An arginine on a loop stands out in this binding site, with a second arginine and a histidine on a helix nearby. The target is a PH domain-containing protein from a Thermoleophilaceae bacterium, and the binder is a 90-residue helical minibinder.

Target sequence: MDTRTVLGELGDLVEESEEVLDMAAGINAGHDGVIVVTDRRLVFIAPRRKLSLRHDKVTSVEVKGRRLGTRIVVSLPEGRTTFSGIRQRHANDLAELVRERTPAAG

Starting binder: SSPLTEALFAFARSLIPDMEEDIVINKAIAKDPNFSKRERRRAKRLAKKYAKTKNDVRKELKKLDPDNLGRAGYKKLIDLIATLIDVLAE

Predicted structure:
């Protein structure tokens, strides 16, 4: 993974008024990348995959799996997506931040 | 320092315990007869690599001043995070 390029793009991706709350390394759709939770959205950044999920569109967040194989399953009206390869403590922290900002799940 | 810079420092710091956990795991594998000789040797090499990388990065992070980072310091922080992520992915 070209991690330096991915991390260098964060300043351009995150809006000036947007606050980054937490970050973790992870996997989405077979791409190694970085998961970024801001006050507005969950962002996944990899060299050939970028994903942005607004918190106000998320219907649920589930943490599943073992300590080193923990997954975050994020559900939206149009479907769900999975972030894997995350350590359990990081997954729990990220999920809590998203849940706190998801109006439907409360 | 900017909020993004502070978040990057927090991220870098959060990866150090991940390195420590992998060191412990690989040291345990290196001594476990239920693993093959090849697996035990690989675990020993990984534990050494993780320990050296962790120590080197921790020292470099201490040299960076979040309140007076500059452009070169920001690039160094990115490099350190990238180093940790890439090693943890092995």
């Amino acid at each position: 993974m070209d991690t330096r390029t991915v991390l260098g793009e964060l300043g351009d991706l995150v809006e000036e008024s947007e606050e980054v709350l937490d970050m973790a390394a992870g996997i989405n759709a077979g791409h190694d990348g970085v998961i970024v939770v801001t006050d507005r959205r969950l962002v996944f950044i990899a060299p050939r995959r970028k994903l942005s999920l607004r918190h106000d569109k998320v219907t649920s967040v589930e943490v599943k799996g073992r300590r080193l194989g923990t997954r975050i399953v994020v559900s939206l009206p149009e479907g769900r997506t999975t972030f894997s390869g995350i350590r359990q403590r990081h997954a729990n922290d990220l999920a809590e931040l998203v849940r706190e900002r998801t109006p439907a799940a409360g | 320092s900017s909020p993004l810079t502070e978040a990057l420092f927090a991220f870098a710091r959060s990866l150090i315990p991940d390195m420590e956990e992998d060191i412990v795991i690989n040291k345990a594998i290196a001594k476990d007869p239920n693993f093959s000789k090849r697996e035990r040797r690989r675990a020993k090499r990984l534990a050494k690599k993780y320990a050296k990388t962790k120590n080197d990065v921790r020292k470099e992070l201490k040299k960076l001043d979040p309140d007076n980072l500059g452009r070169a310091g920001y690039k160094k922080l990115i490099d350190l995070i990238a180093t940790l992520i890439d090693v943890l992915a092995e």

The binder's first helix runs from the target's nonpolar Leu10, Val20 and Met23 to that loop arginine, Arg87, and its neighbors Arg89 and His90. Its third helix lies against target Thr3, Arg4 and Leu7. Every structure and outcome here is a computed prediction, with no laboratory measurement behind it. Each mutant carries replacements in the binder and is compared with the reference, the best design so far.

## Position 17

Q: What does Pro17→Glu do in the first helix?

A: It is predicted to be advantageous. Proline only grazes target Arg89, while glutamate forms a salt bridge with it. Binder Asp18 also settles against target His90, though binder Glu21 loses a bridge to target Arg67. Both the added charge and the removal of a helix-straining proline may contribute. This mutant becomes the reference.

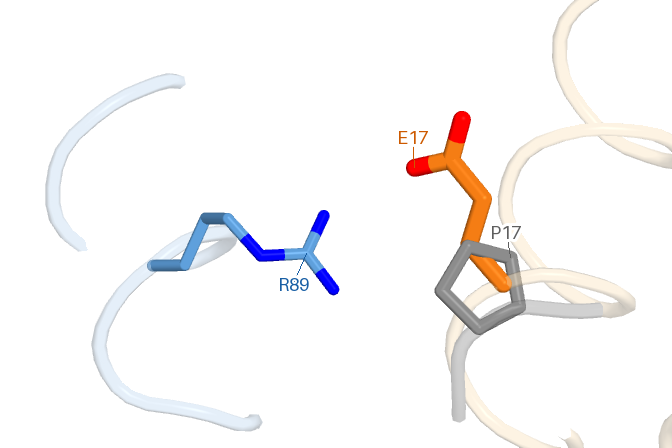
Pro17→Glu beside target Arg89, with the old side chain in gray, the new one in orange and the target's residues in blue. These views use one predicted model apiece and draw its polar contacts as dashes; the description keeps to bonds found in a majority of the models.

## An amide at 22

Q: How does Asp22→Gln fare?

A: The calculation disfavors it. Aspartate forms a salt bridge with target Arg87, whereas neutral glutamine merely rests against it. One turn away, binder Asp18 loses its bridge to target Arg89 and its contacts with His90. The charge seems to support the surrounding network.

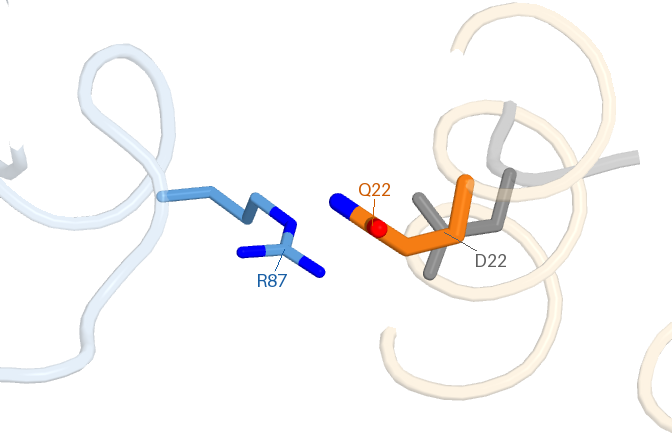
Asp22→Gln with target Arg87.

## The second helix

Q: What comes of Asp56→Glu?

A: It is predicted to be harmless. Neither acid makes lasting contact with the target, so the extra length has little to affect. Asp56 stays.

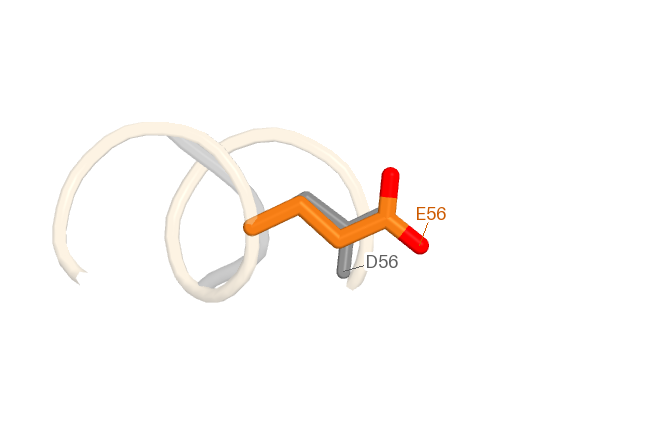
Asp56→Glu, with no target residue near enough to draw.

## Charges at 17 and 21

Q: What happens with Glu17→Arg + Glu21→Lys?

A: This mutant is expected to be a weaker binder. Glu17's bridge to target Arg89 disappears, as do Glu21's bridges to Arg87 and Arg89, and binder Asp18 lets go of target Arg89 and His90. Repulsion between like charges is the likely cause, though the two replacements cannot be judged separately.

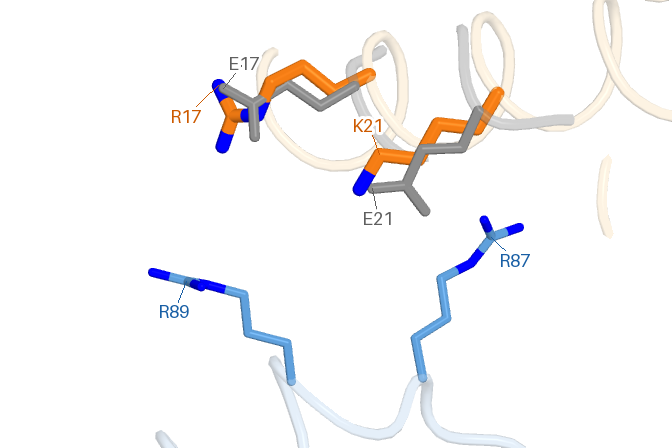
Glu17→Arg + Glu21→Lys with target Arg87 and Arg89.

## Positions 11 and 18

Q: What is the effect of Phe11→Met + Asp18→Gln?

A: The pair is predicted to be severely damaging. In the reference, Phe11 lies on the target's strand residues Met23, Ala24 and Val34, while Asp18 engages Arg87, Arg89 and His90. With both ring and charge gone, the binder cannot be placed reliably. Either loss could be responsible.

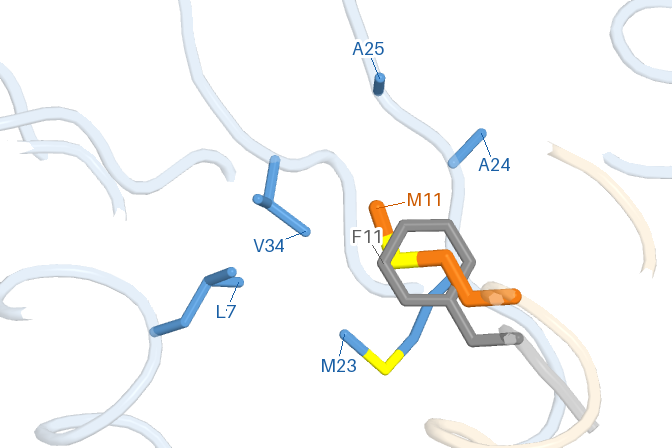
Phe11→Met with target Leu7, Met23, Ala24, Ala25 and Val34.

## Position 19

Q: How is Met19→Ala received?

A: It is predicted to be tolerated. Although it follows Asp18 in the binder, this position has no steady contact with the target as either methionine or alanine. The reference is unchanged.

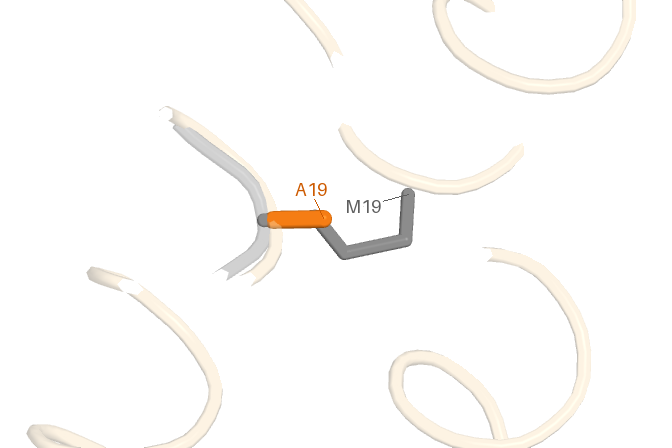
Met19→Ala, with no target residue close enough to show.

## A ring at 81

Q: What does Ile81→Tyr do in the third helix?

A: It is expected to hurt badly. Isoleucine nestles against target Leu7, but with tyrosine no dependable binding arrangement emerges. A long, rigid ring with a polar tip probably does not fit this nonpolar spot.

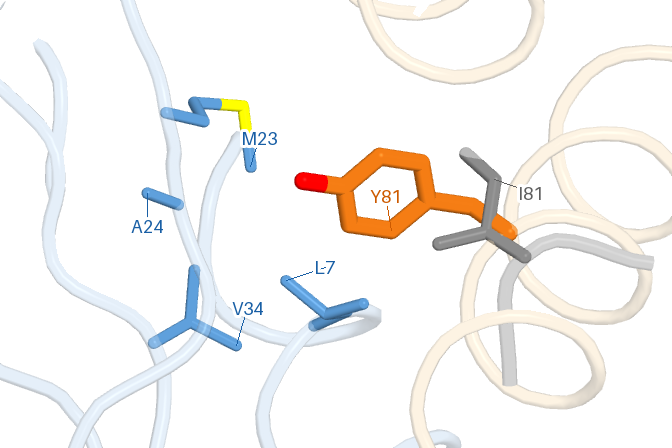
Ile81→Tyr with target Leu7, Met23, Ala24 and Val34.

## Position 7

Q: What follows from Ala7→Gly?

A: The calculation favors it. Alanine's methyl group presses on target Val20, while glycine only brushes Val20 and Met23, and binder Leu4 now reaches Val20. Glycine usually costs helix stability, but here it may let the surfaces settle together more comfortably. Gly7 joins the reference.

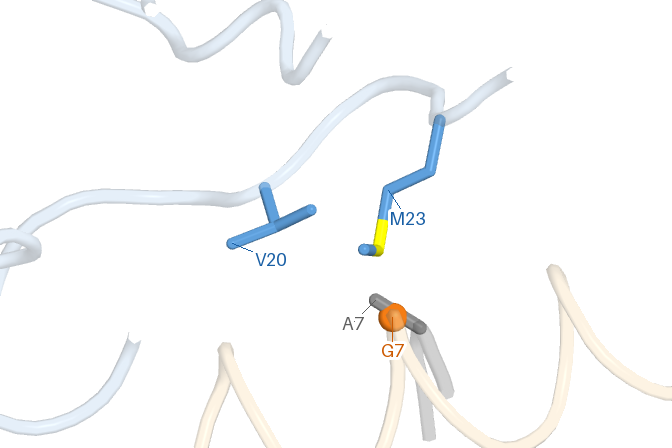
Ala7→Gly with target Val20 and Met23.

## A ring at 17

Q: How does Glu17→Phe compare?

A: The prediction is essentially unchanged. In the current reference, Glu17 makes only glancing contact with target Arg89, and phenylalanine lies against that arginine instead. An acid is apparently optional here, which suggests the earlier gain was not simply a matter of charge. Glu17 stays.

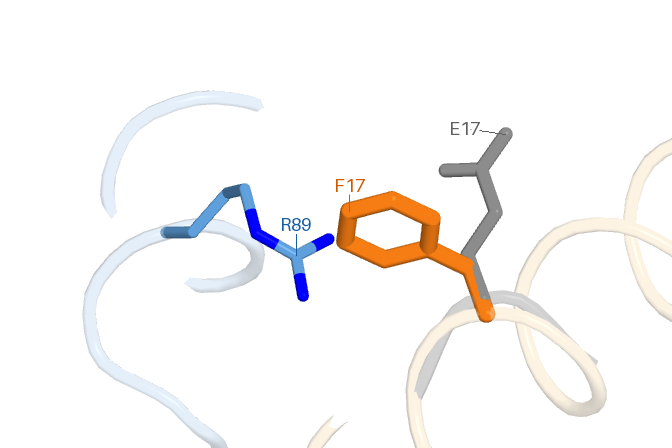
Glu17→Phe with target Arg89.

## Leucine at 11

Q: What about Phe11→Leu?

A: It is predicted to be very harmful. Leucine still touches target Met23, Ala24 and Val34, though binder Asp18 loses its hydrogen bond and packing with target His90. The contacts alone hardly explain so large a drop. Perhaps the broad, flat ring fills the patch and positions the helix in a way leucine cannot.

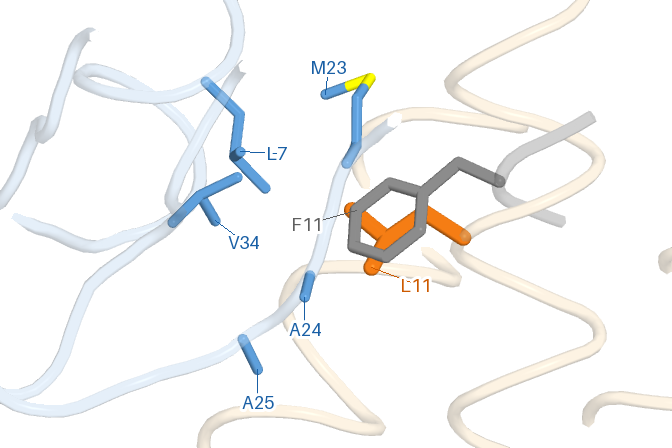
Phe11→Leu with target Leu7, Met23, Ala24, Ala25 and Val34.

## Positions 21 and 82

Q: Where does Glu21→Trp + Ala82→Arg lead?

A: A much weaker binder is expected. Tryptophan gives up the bridges to target Arg87 and Arg89. The new arginine hydrogen-bonds to the backbone of target Arg4, but binder Asp79 loses its bridge to Arg4, and binder Ile85 and Asp86 part from target Thr3. Both helices lose contacts, so neither replacement can be singled out.

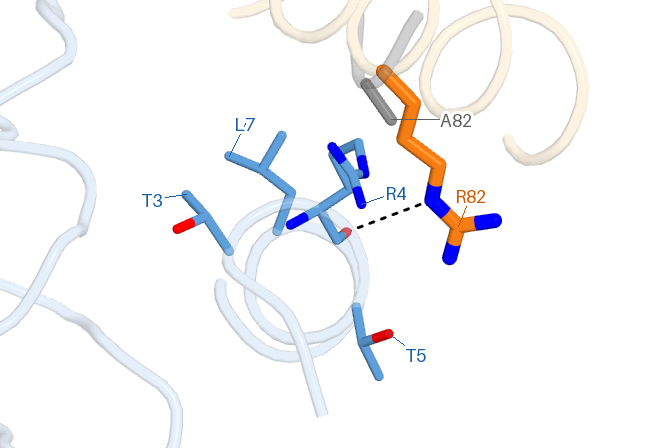
Ala82→Arg with target Thr3, Arg4, Thr5 and Leu7.

## A base at 22

Q: What does Asp22→Arg do?

A: The calculation strongly disfavors it. The bridge to target Arg87 vanishes, and the new arginine finds no stable partner. Binder Asp18 also loses its backbone hydrogen bond to target Arg87, its bridge to Arg89 and its hydrogen bond to His90. Reversing the charge probably adds repulsion to the loss already seen with glutamine.

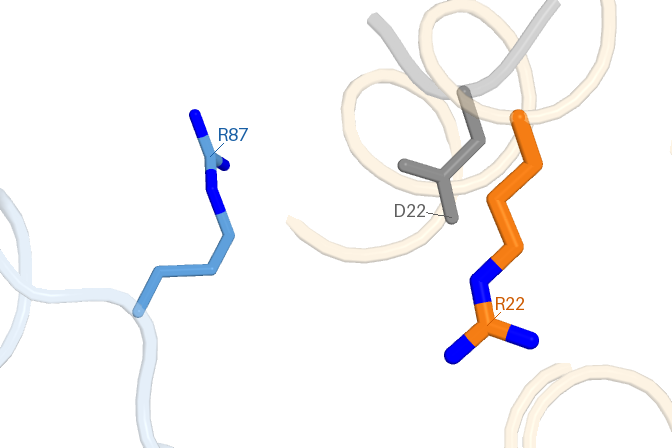
Asp22→Arg with target Arg87.

## Positions 4 and 81

Q: How does Leu4→Ser + Ile81→Val turn out?

A: Together they are predicted to be helpful. Serine keeps leucine's contact with target Leu10 but not Val20, and valine still sits on target Leu7. Binder Pro3 now meets target Glu16 and Glu18, while binder Leu8 moves from target Met23 to Leu10. Smaller side chains may let the first helix reseat, though neither replacement is tested alone. Both enter the reference.

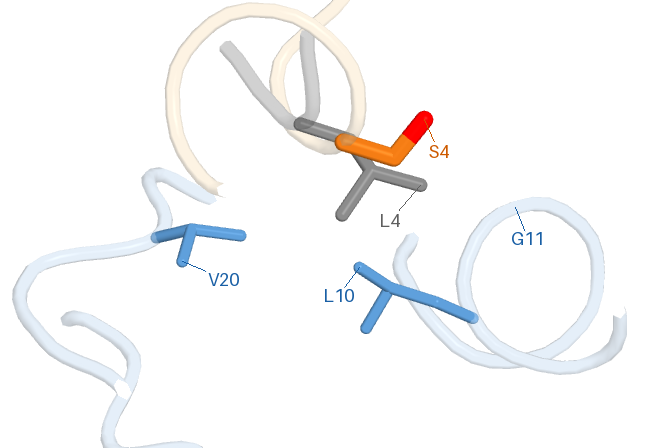
Leu4→Ser with target Leu10, Gly11 and Val20.

## Positions 78 and 82

Q: What results from Ile78→Glu + Ala82→Met?

A: This combination is expected to hurt greatly. Glutamate keeps isoleucine's contact with target Leu7 but loses Arg4. Methionine also leaves Arg4, spreading over target Thr3, Val6 and Leu7. The binder shifts, and its Ser1 gains backbone hydrogen bonds with target Gly11 and Val14, while its Pro3 and Ser4 lose their former partners. Charge beside a leucine, extra bulk, or both may be the cause.

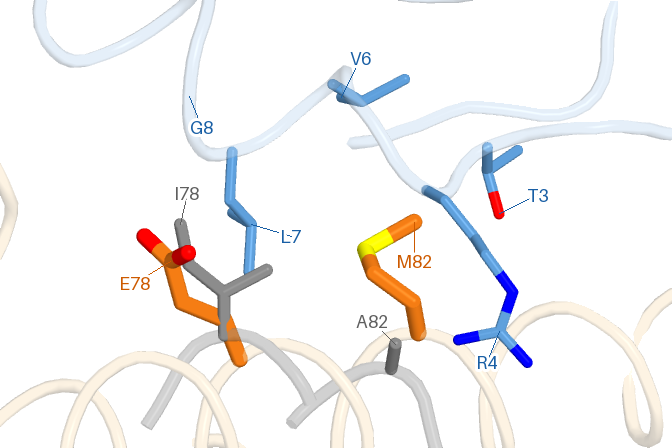
Ile78→Glu + Ala82→Met with target Thr3, Arg4, Val6, Leu7 and Gly8.

## Positions 11 and 85

Q: What happens with Phe11→Val + Ile85→Ser?

A: The predicted damage is large. Phe11 had covered target Met23, Ala24 and Val34, and Ile85 had lain on Thr3 and Leu7. With both shrunk, the binder has no convincing placement. That fits the leucine result at position 11, but Ser85 may contribute too.

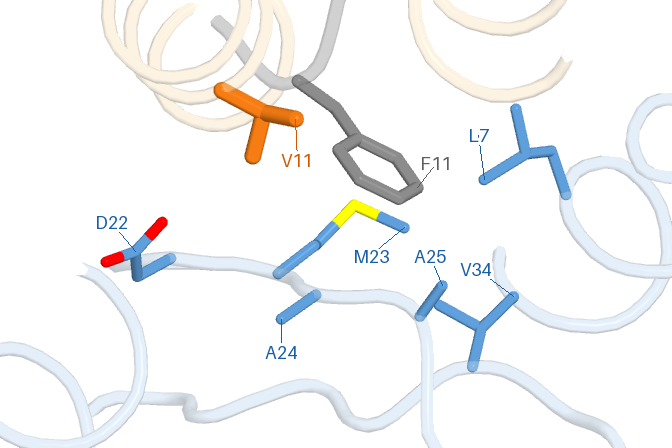
Phe11→Val with target Leu7, Asp22, Met23, Ala24, Ala25 and Val34.

## Position 14

Q: What is the effect of Ser14→Thr?

A: It is predicted to be tolerated, without a gain. Threonine, with its extra methyl group, rests on target His90, which serine only skims. Meanwhile binder Phe11 loses target Val34, and binder Glu17 loses the bridge to target Arg89 that it makes in this reference. These changes may cancel out. Ser14 stays.

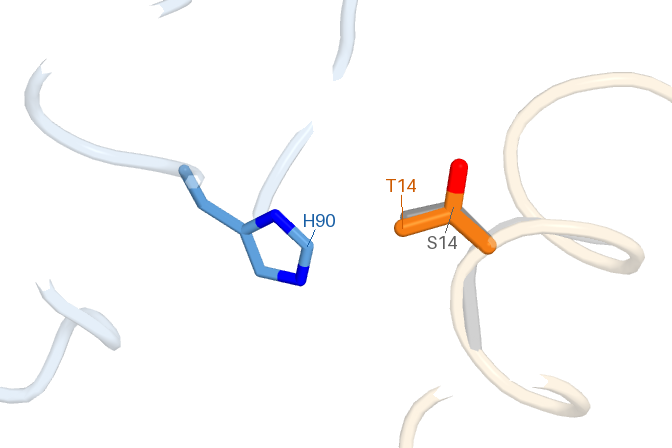
Ser14→Thr with target His90.

## Positions 14 and 22

Q: And Ser14→Thr + Asp22→Phe?

A: The calculation disfavors this mutant. Threonine now only grazes target His90, and phenylalanine leans on target Arg87 without a salt bridge. The losses seen with Thr14 recur, and binder Asp18's backbone hydrogen bond to Arg87 goes too. Since Ser14→Thr alone is neutral, losing Asp22 is the likelier cause.

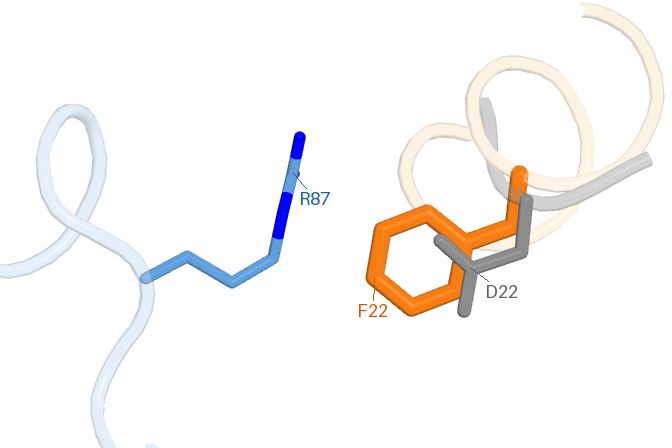
Asp22→Phe with target Arg87.

## What the target wants

The best design carries Leu4→Ser + Ala7→Gly + Pro17→Glu + Ile81→Val. It is predicted to be a far stronger binder than the start, with a confidently modelled interface.

Final binder: SSPSTEGLFAFARSLIEDMEEDIVINKAIAKDPNFSKRERRRAKRLAKKYAKTKNDVRKELKKLDPDNLGRAGYKKLIDLVATLIDVLAE

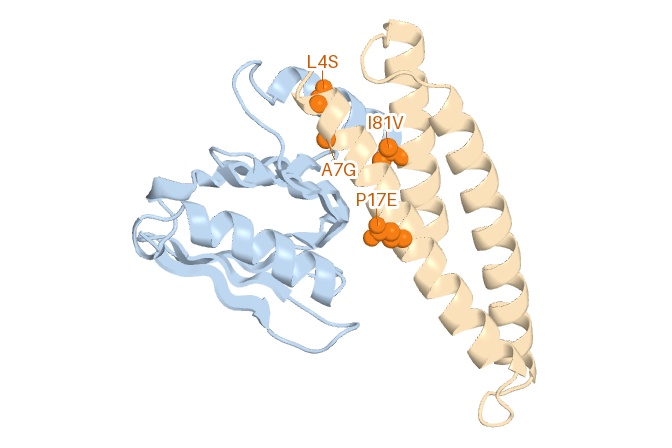
The final complex, with the target in pale blue, the binder in pale orange and the side chains that differ from the start as orange spheres.

The predictions favor an acidic face opposite the target's Arg87, Arg89 and His90. Binder Asp18 contacts all three, with Glu21 and Asp22 alongside. The evidence is clearest for Asp22, where amide, aromatic and basic replacements all fall short. Position 17 accepts glutamate or phenylalanine, and positions 19 and 56, away from the interface, tolerate the changes tried.

Over target Met23, Ala24 and Val34, the calculation prefers phenylalanine at binder position 11, where even leucine is a poor substitute. Nearby it favors small residues: glycine at 7, and serine at 4 when paired with valine at 81.

Against target Thr3, Arg4 and Leu7, the favored design uses aliphatic Ile78, Val81, Ala82 and Ile85, edged by acidic Asp79 and Asp86. The predictions argue against positive charge facing the arginines, losing the ring at 11, and tyrosine at 81. Bulk at 82 also looks risky, although it appears only in double mutants.